Biochemist: The target is a bacterial PIN domain-containing protein: MKAFFDSSGLAKRYIEEPGSSRVQEILEEATSLGLSAICIPEIVSALCRRKREGSISHQQYQEAKASLLNEAADSFVVNLTQEILLGTIALLEKSILRAMDAIPIACAMEWNADLFVSSDEKQLLAAKKAGLKITQV

The starting minibinder is: QEYDEYNSKNGEIFRLYEEEDDDVDYIATIYKDGGKIYAIIFFDYDDDDDDDFLVLVEFDGSADFDDINFDFVLDFAFDADDVIVFRF

This is the structural model for those sequences.
């Protein structure tokens, strides 16, 4: 099955949180992993914030980033084409979302994802309304 | 400027840039698509989730990642909402 991850879901692979085990289970079941082009830099930004706040060490940051970038080679990355941006706008007109939360939904639809994975309830409801199957982590 | 390189499954090459020592911190990734170079830039302000925003930039005619200059991209400043900017 083709699983598309929002950054809020995929981040749990590199940062231990409630739902990390569920993310691992989904990754083991998936035959293909899809990400928006915004996903990886968004996760790196979150890791940088945790390092600045002292929540993780520099070494923990480097290890998490290395794992993320190494595992990216096993992912299909959906670029922010004009078609994706138009789809994002259409989602924003129909749902109360931030643009950054709508972009992954538009990417998942273009990629024909079988499952959209996120930890954000509002994003999941919008994705479901758009016709995607969803799972919360 | 220091960067990390990564690939997607279909072989696309990305460069990830980090800026840690200025008034504004950013994380940027660049990639090629259709003979053009695109940059996705996240700006992170310290103390408020509402301050995070995204800029999308299209670089016309560039053939080389090393030719990209992020200084002129940082001229785009927008309000607290997420913003997508497309340059032709």
């Amino acid at each position: 099955m083709k699983a598309f991850f929002d950054s809020s879901g995929l981040a749990k692979r590199y940062i231990e949180e409630p739902g990390s085990s569920r993310v691992q289970e989904i990754l083991e079941e998936a035959t293909s992993l899809g990400l928006s082009a915004i996903c990886i830099p968004e996760i790196v930004s979150a890791l940088c914030r945790r390092k600045r706040e002292g929540s993780i060490s520099h070494q923990q940051y480097q290890e998490a980033k290395a794992s993320l970038l190494n595992e990216a080679a096993d992912s299909f990355v959906v670029n922010l084409t004009q078609e994706i941006l138009l789809g994002t706008i259409a989602l924003l007109e129909k749902s109360i979302l931030r643009a950054m939360d709508a972009i992954p939904i538009a990417c998942a639809m273009e990629w024909n994802a079988d499952l959209f994975v996120s930890s954000d309830e509002k994003q999941l409801l919008a994705a479901k309304k758009a016709g995607l199957k969803i799972t919360q982590v | 400027q220091e960067y990390d390189e990564y690939n997607s499954k279909n072989g696309e090459i990305f460069r990830l840039y980090e800026e840690e020592d200025d008034d504004v911190d950013y994380i940027a990734t660049i990639y090629k698509d259709g003979g053009k170079i695109y940059a996705i830039i996240f700006f992170d302000y310290d103390d408020d989730d509402d301050d995070d925003f995204l800029v999308l930039v299209e670089f016309d005619g560039s053939a080389d990642f090393d030719d990209i200059n992020f200084d002129f991209v940082l001229d785009f400043a927008f309000d607290a909402d997420d913003v997508i900017v497309f340059r032709f």

Structural biologist: Every structure and outcome here is a computed prediction, with no experiment to confirm it.

Biochemist: Binder S8 touches target V77, D25 pairs with target R52, and F86 has no steady partner. Is binding impaired by S8->Q, D25->W and F86->W?

Structural biologist: Yes, predicted binding is impaired, and the starting design remains our template. The mutant cannot be placed reliably on the target. Crowding at position 8 or the lost charge at 25 could contribute.

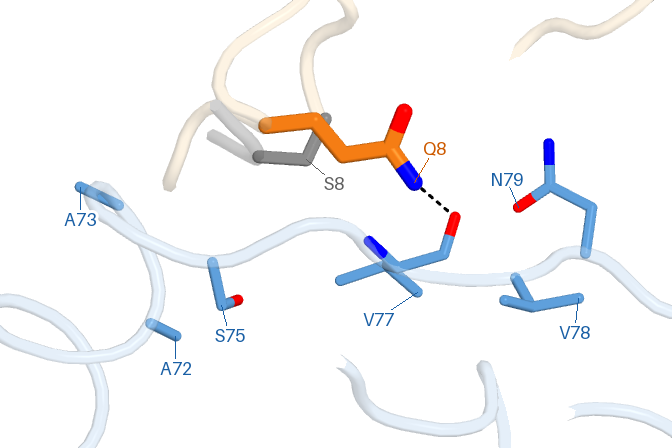
Binder S8->Q, with the old side chain gray, the new one orange, and target residues including S75 and V77 blue. Each close-up shows one of several predicted models, with close polar atoms joined by dashes; some don't hold up in repeat predictions, and the text doesn't count them.

Biochemist: Binder L16 and I27 touch target P41 and V44, I27 also meets target S45, and L56 grazes target L80 and L85. Do L16->M, I27->V and L56->K make a weaker binder?

Structural biologist: Yes, weaker in the model, so the template stays. M16 trades target P41 for L69, V27 keeps the same partners, and K56 hydrogen-bonds to the target's L80 backbone. Binder T29 also loses target P41, so poorer nonpolar packing may be responsible.

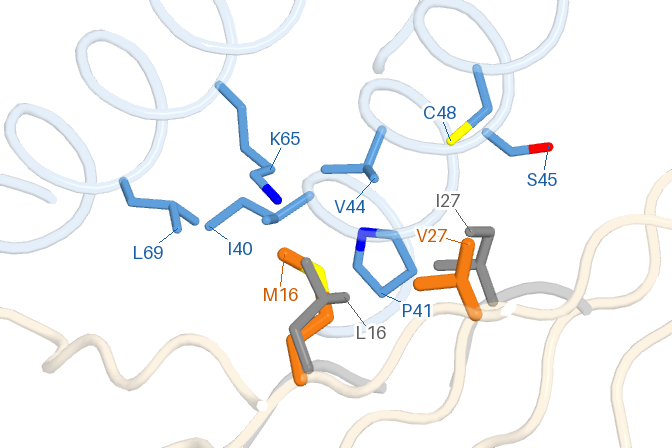
Binder I27->V and L16->M beside target P41, V44, S45 and L69.

Biochemist: Binder I40 rests against target A37, I38 and L80. Characterise the effect of I40->L.

Structural biologist: Neutral: predicted binding is essentially unaltered, and isoleucine stays. Leucine keeps target A37 and L80 but loses I38, suggesting some tolerance in hydrophobic shape.

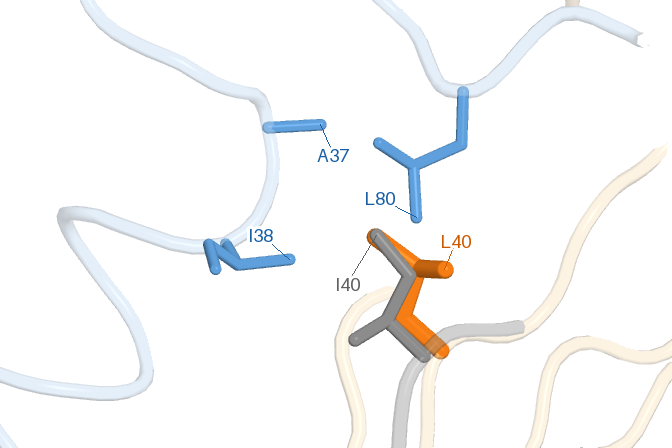
Binder I40->L beside target A37, I38 and L80.

Biochemist: Binder F14 touches target V77, I27 covers target P41, V44 and S45, and F42 spans target I38, P41, E42 and M100. Do F14->Y, I27->V and F42->V impair binding?

Structural biologist: Not at all; predicted binding is enhanced, and this becomes the template. Y14 keeps target V77 and adds a hydrogen bond to N79, V27 holds the same partners, and V42 retains target P41. The added hydroxyl or reduced bulk may help, but their effects aren't separated.

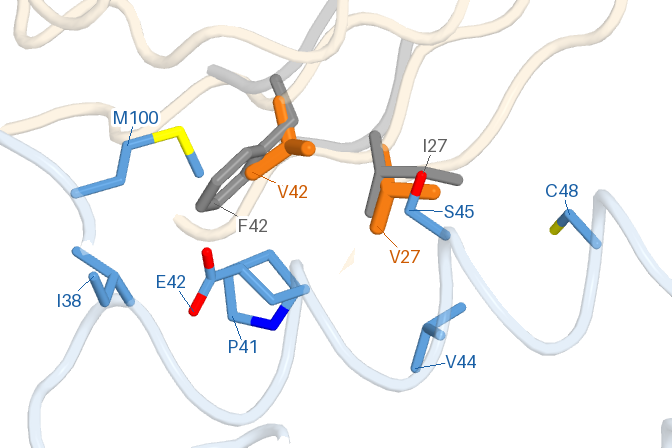
Binder I27->V and F42->V beside target I38, P41, V44 and M100.

Biochemist: Binder V83, in a loop, touches target A99. Might V83->F weaken binding?

Structural biologist: It is predicted to be stronger, in fact, and F83 joins the template. The ring finds no steady target partner, so the contacts don't explain the gain.

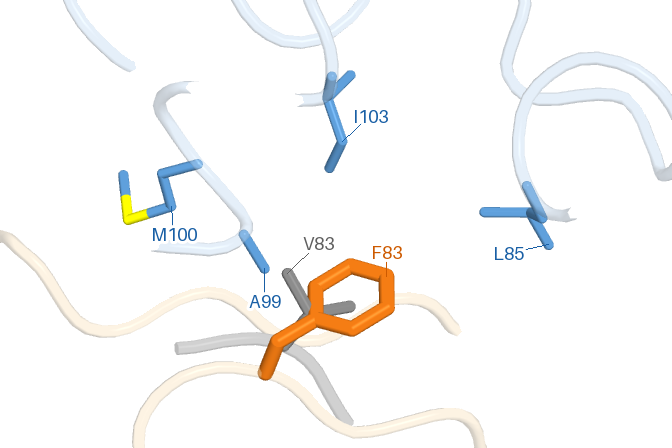
Binder V83->F with target L85, A99, M100 and I103.

Biochemist: Binder D44 forms salt bridges with target R49 and R52. How would you characterise D44->E?

Structural biologist: Unfavourable: computed binding suffers, so aspartate stays. Glutamate keeps both bridges and even hydrogen-bonds to target S45. Those contacts don't account for the loss; perhaps the longer side chain fits less comfortably.

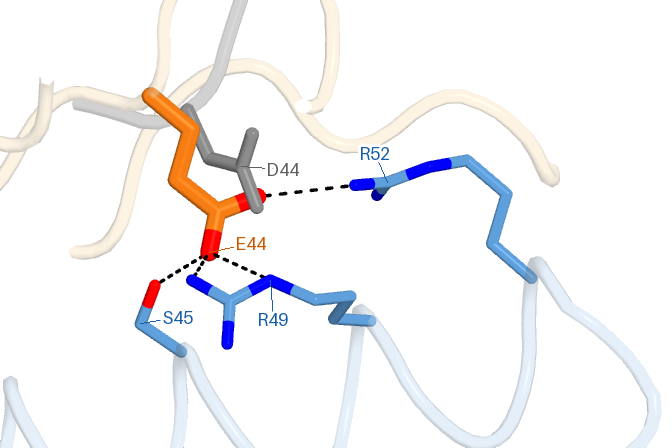
Binder D44->E beside target S45, R49 and R52.

Biochemist: Binder Y6 lies against target I40 and L69, V42 against target P41 and E42, and D52 makes a backbone hydrogen bond to target R98. Is binding impaired by Y6->L, V42->H and D52->I?

Structural biologist: Yes, severely in the prediction, and none is kept. L6 shifts to target A72 and A73, H42 hydrogen-bonds to target S45, and I52 loses touch. Binder N7 also loses its backbone bond to target A73. Uncovering the target's nonpolar surface may be part of the cost.

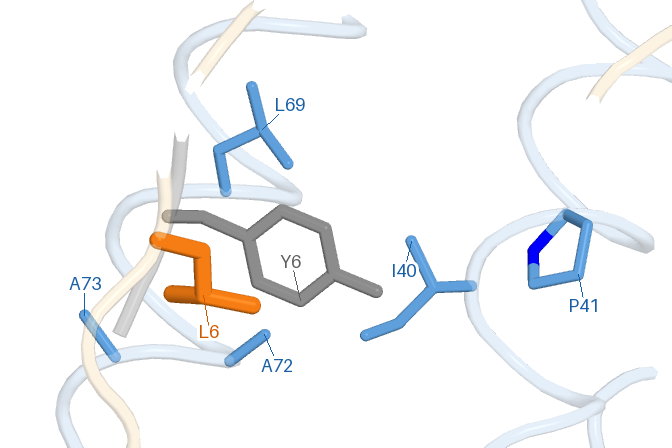
Binder Y6->L beside target I40, L69, A72 and A73.

Biochemist: Binder N10 brushes target F76, E12 hydrogen-bonds to target N79, and D51 has no steady partner. Do N10->A, E12->M and D51->E make a weaker binder?

Structural biologist: Yes, far weaker by prediction, so the template stands. No dependable bound arrangement emerges. Methionine cannot reproduce glutamate's hydrogen bonding, which is one possible cause.

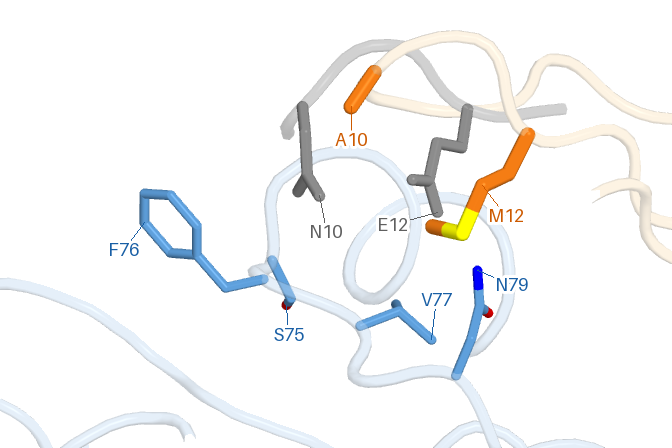
Binder E12->M and N10->A beside target F76, V77 and N79.

Biochemist: Binder Y6 touches target I40 and L69, N7 pairs backbones with target A73, and T29 meets target P41. Characterise Y6->F, N7->T and T29->L.

Structural biologist: Neutral: modelled binding hardly moves, and the template is unchanged. F6 adds target A72 and A73, and L29 adds target A37 and I40, but T7 loses the backbone bond. Gains and losses may cancel.

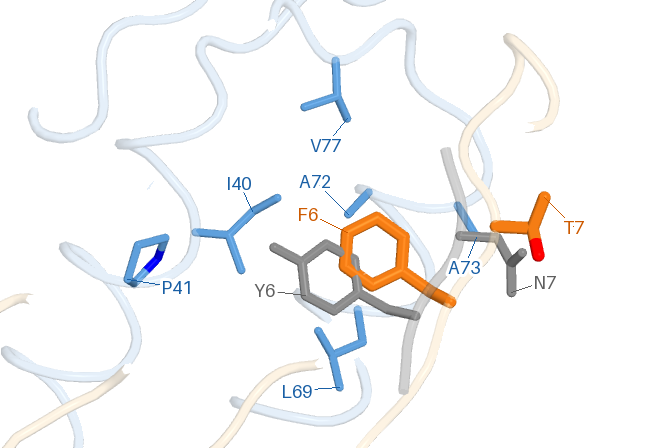
Binder Y6->F and N7->T beside target I40, L69 and A73.

Biochemist: Binder S8 contacts target V77, L16 target V44 and L69, and L56 target L80 and L85. Do S8->E, L16->M and L56->V impair binding?

Structural biologist: Yes, predicted binding is greatly impaired, and all are dropped. The mutant's placement is too uncertain to read contacts. Both mutants that enlarge S8 behave this way, hinting at limited room, although L16->M also recurs in losing mutants.

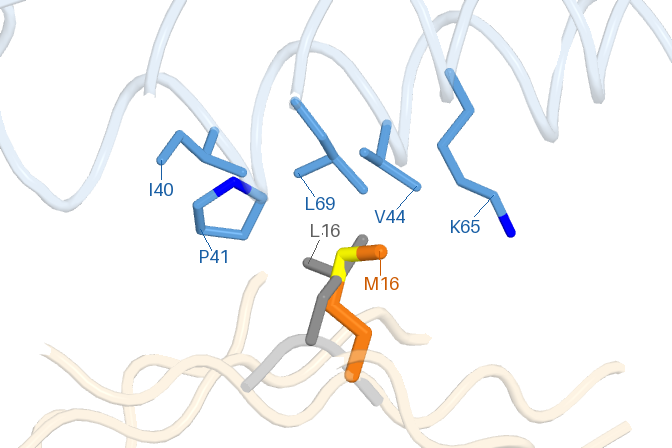
Binder L16->M beside target P41, V44 and L69.

Biochemist: Binder D52 has its backbone bond to target R98, while D46 and I68 lack steady partners. Would D46->Q, D52->P and I68->V weaken binding?

Structural biologist: They are expected to strengthen it, and this becomes the template. Q46 leans on target R52, P52 grazes target M100, V68 makes no lasting contact, and binder V42 gains target S45. Proline may stiffen the loop, but no single mutation can be credited.

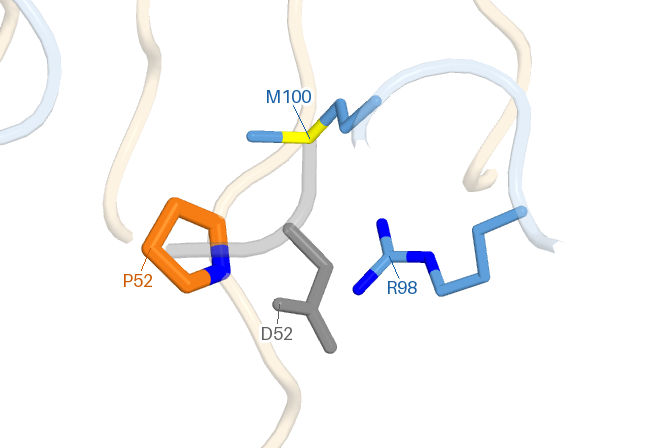
Binder D52->P beside target R98 and M100.

Biochemist: Binder N10 and Y38 currently lack steady contacts, and F53 skims target M100. What is the effect of N10->Q, Y38->F and F53->K?

Structural biologist: Neutral: predicted binding is about the same, so none is adopted. Q10 reaches target F76 and hydrogen-bonds to the V77 backbone, while the other positions engage no more than before. Q10's new contacts may be worth little.

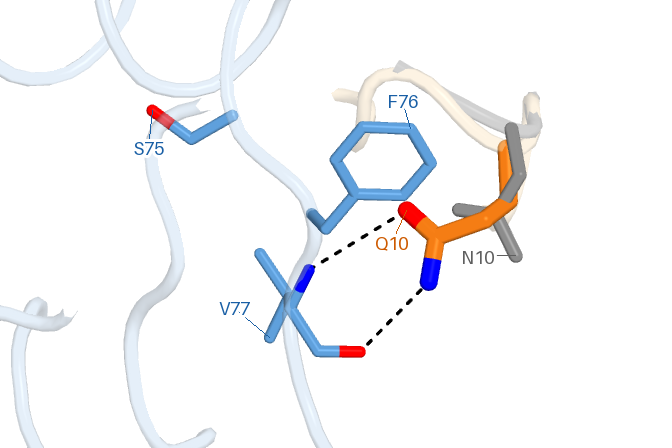
Binder N10->Q beside target S75, F76 and V77.

Biochemist: Binder K9 pairs backbones with target A73 and S75 and lies along D74, S75 and F76. Is binding impaired by K9->L?

Structural biologist: Yes, impaired in the model, so lysine stays. Leucine keeps the packing but loses the bond to target A73. Lysine may better support that backbone geometry, and its charge suits the target's acidic D74.

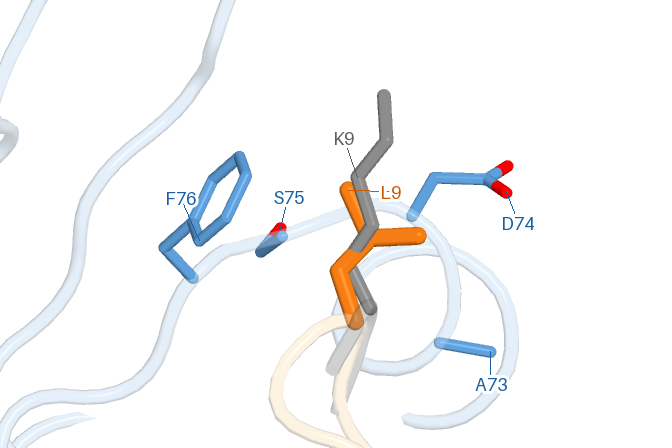
Binder K9->L beside target A73, D74, S75 and F76.

Biochemist: Binder D4 salt-bridges target K65 and touches L69, Y6 covers target I40, L69 and A72, and N10 is unengaged. Do D4->S, Y6->F and N10->Q make a weaker binder?

Structural biologist: Yes, weaker as computed, and the template holds. S4 scarcely reaches either partner, F6 keeps the ring's contacts, and Q10 again meets target F76 and V77. The latter mutations have each appeared in neutral mutants, so suspicion falls tentatively on the small serine.

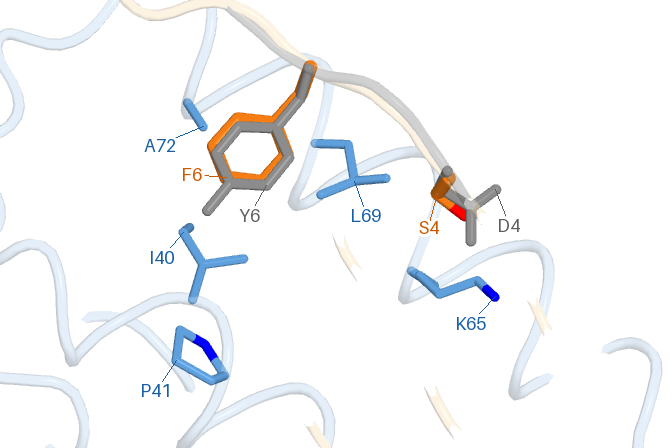
Binder Y6->F and D4->S beside target I40, K65 and L69.

Biochemist: Binder N7 bonds to target A73, E12 to target N79, and I40 touches target A37, I38 and L80. Characterise N7->T, E12->D and I40->L.

Structural biologist: Neutral: expected binding is much the same, and the template stays. D12 and L40 preserve those contacts. Binder T7 and K9 lose their backbone bonds to target A73, perhaps offset by new links from K9 to target D74 and from binder D33 to target N79.

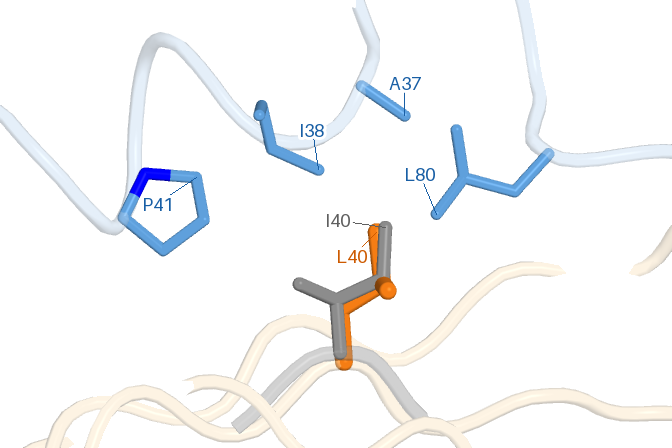
Binder I40->L beside target A37, I38, P41 and L80.

Biochemist: Binder Y6 covers target I40, L69 and A72, Y31 touches target N79 and hydrogen-bonds to the L80 backbone, and P52 grazes target M100. Do Y6->F, Y31->F and P52->T impair binding?

Structural biologist: Yes, predicted binding falls, so none is kept. F6 retains its partners, F31 loses the hydrogen bond, T52 only brushes target R98 and M100, and binder L56 loses target L85. The missing Y31 hydroxyl or a looser loop could be responsible.

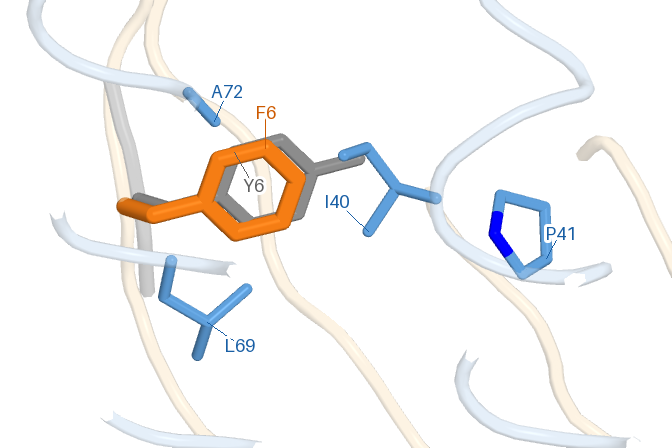
Binder Y6->F beside target I40, P41, L69 and A72.

Biochemist: Binder D4 meets target K65 and L69, E12 bonds to target N79, and L56 touches target L80 and L85. Might D4->V, E12->D and L56->I make a weaker binder?

Structural biologist: Not weaker, just about equivalent in the prediction, and the template stays. V4 loses the salt bridge but keeps target L69, D12 holds target N79, and I56 keeps only target L80. Compared with serine, valine suggests that packing matters more than charge at position 4.

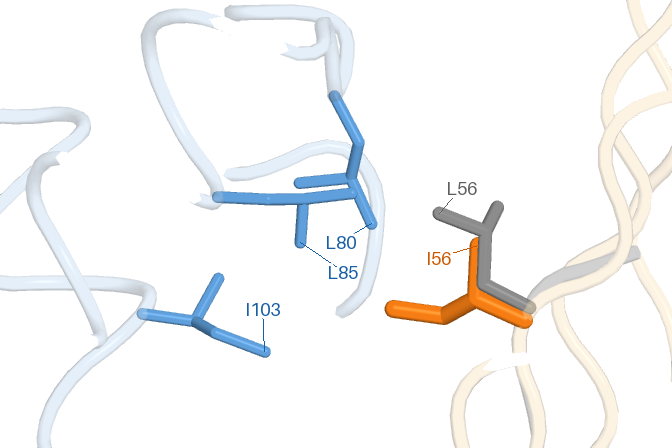
Binder L56->I with target L80, L85 and I103.

Biochemist: Which design comes out best?

Structural biologist: The one carrying F14->Y, I27->V, F42->V, D46->Q, D52->P, I68->V and V83->F. Its interface is confidently modelled, and its predicted binding is far better than the starting design's.

Its sequence is: QEYDEYNSKNGEIYRLYEEEDDDVDYVATIYKDGGKIYAIIVFDYQDDDDDPFLVLVEFDGSADFDDVNFDFVLDFAFDADDFIVFRF

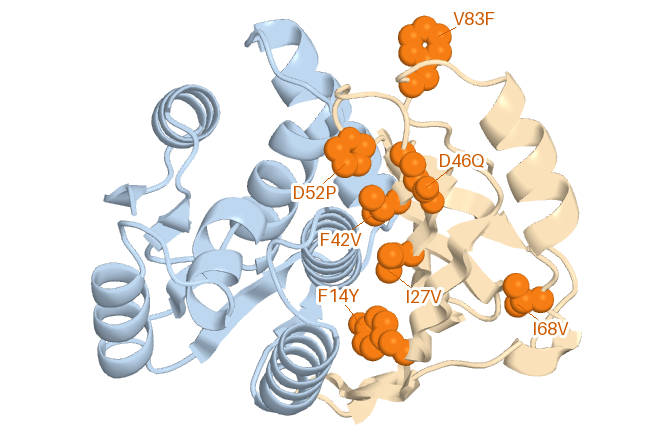
The final complex, with the target pale blue, the binder pale orange, and side chains that differ from the start as orange spheres.

Biochemist: What does this target want from a binder?

Structural biologist: The predictions favour nonpolar cover for target I38, I40, P41, V44, L69 and L80. On the binder, that means an aromatic ring at 6, leucine at 16, compact valines at 27 and 42, and aliphatic side chains at 40, 54 and 56.

Alongside, they favour backbone pairing from binder 7 and 9 to target A73 and S75, with a small residue at 8 and lysine at 9. An acid at binder 12 and tyrosines at 14 and 31 supply hydrogen bonds to target N79 and the L80 backbone. Binder D25 and D44 complement the target's R49 and R52 patch, while binder E18 meets target Y61 and K65.

The clearest things to avoid are glutamate at binder 44 and leucine at 9, each unfavourable alone in the predictions. Combined mutations also argue, less directly, against enlarging 8, shrinking 4 to serine, removing the ring at 6, or giving up hydrogen bonding at 12 or 31.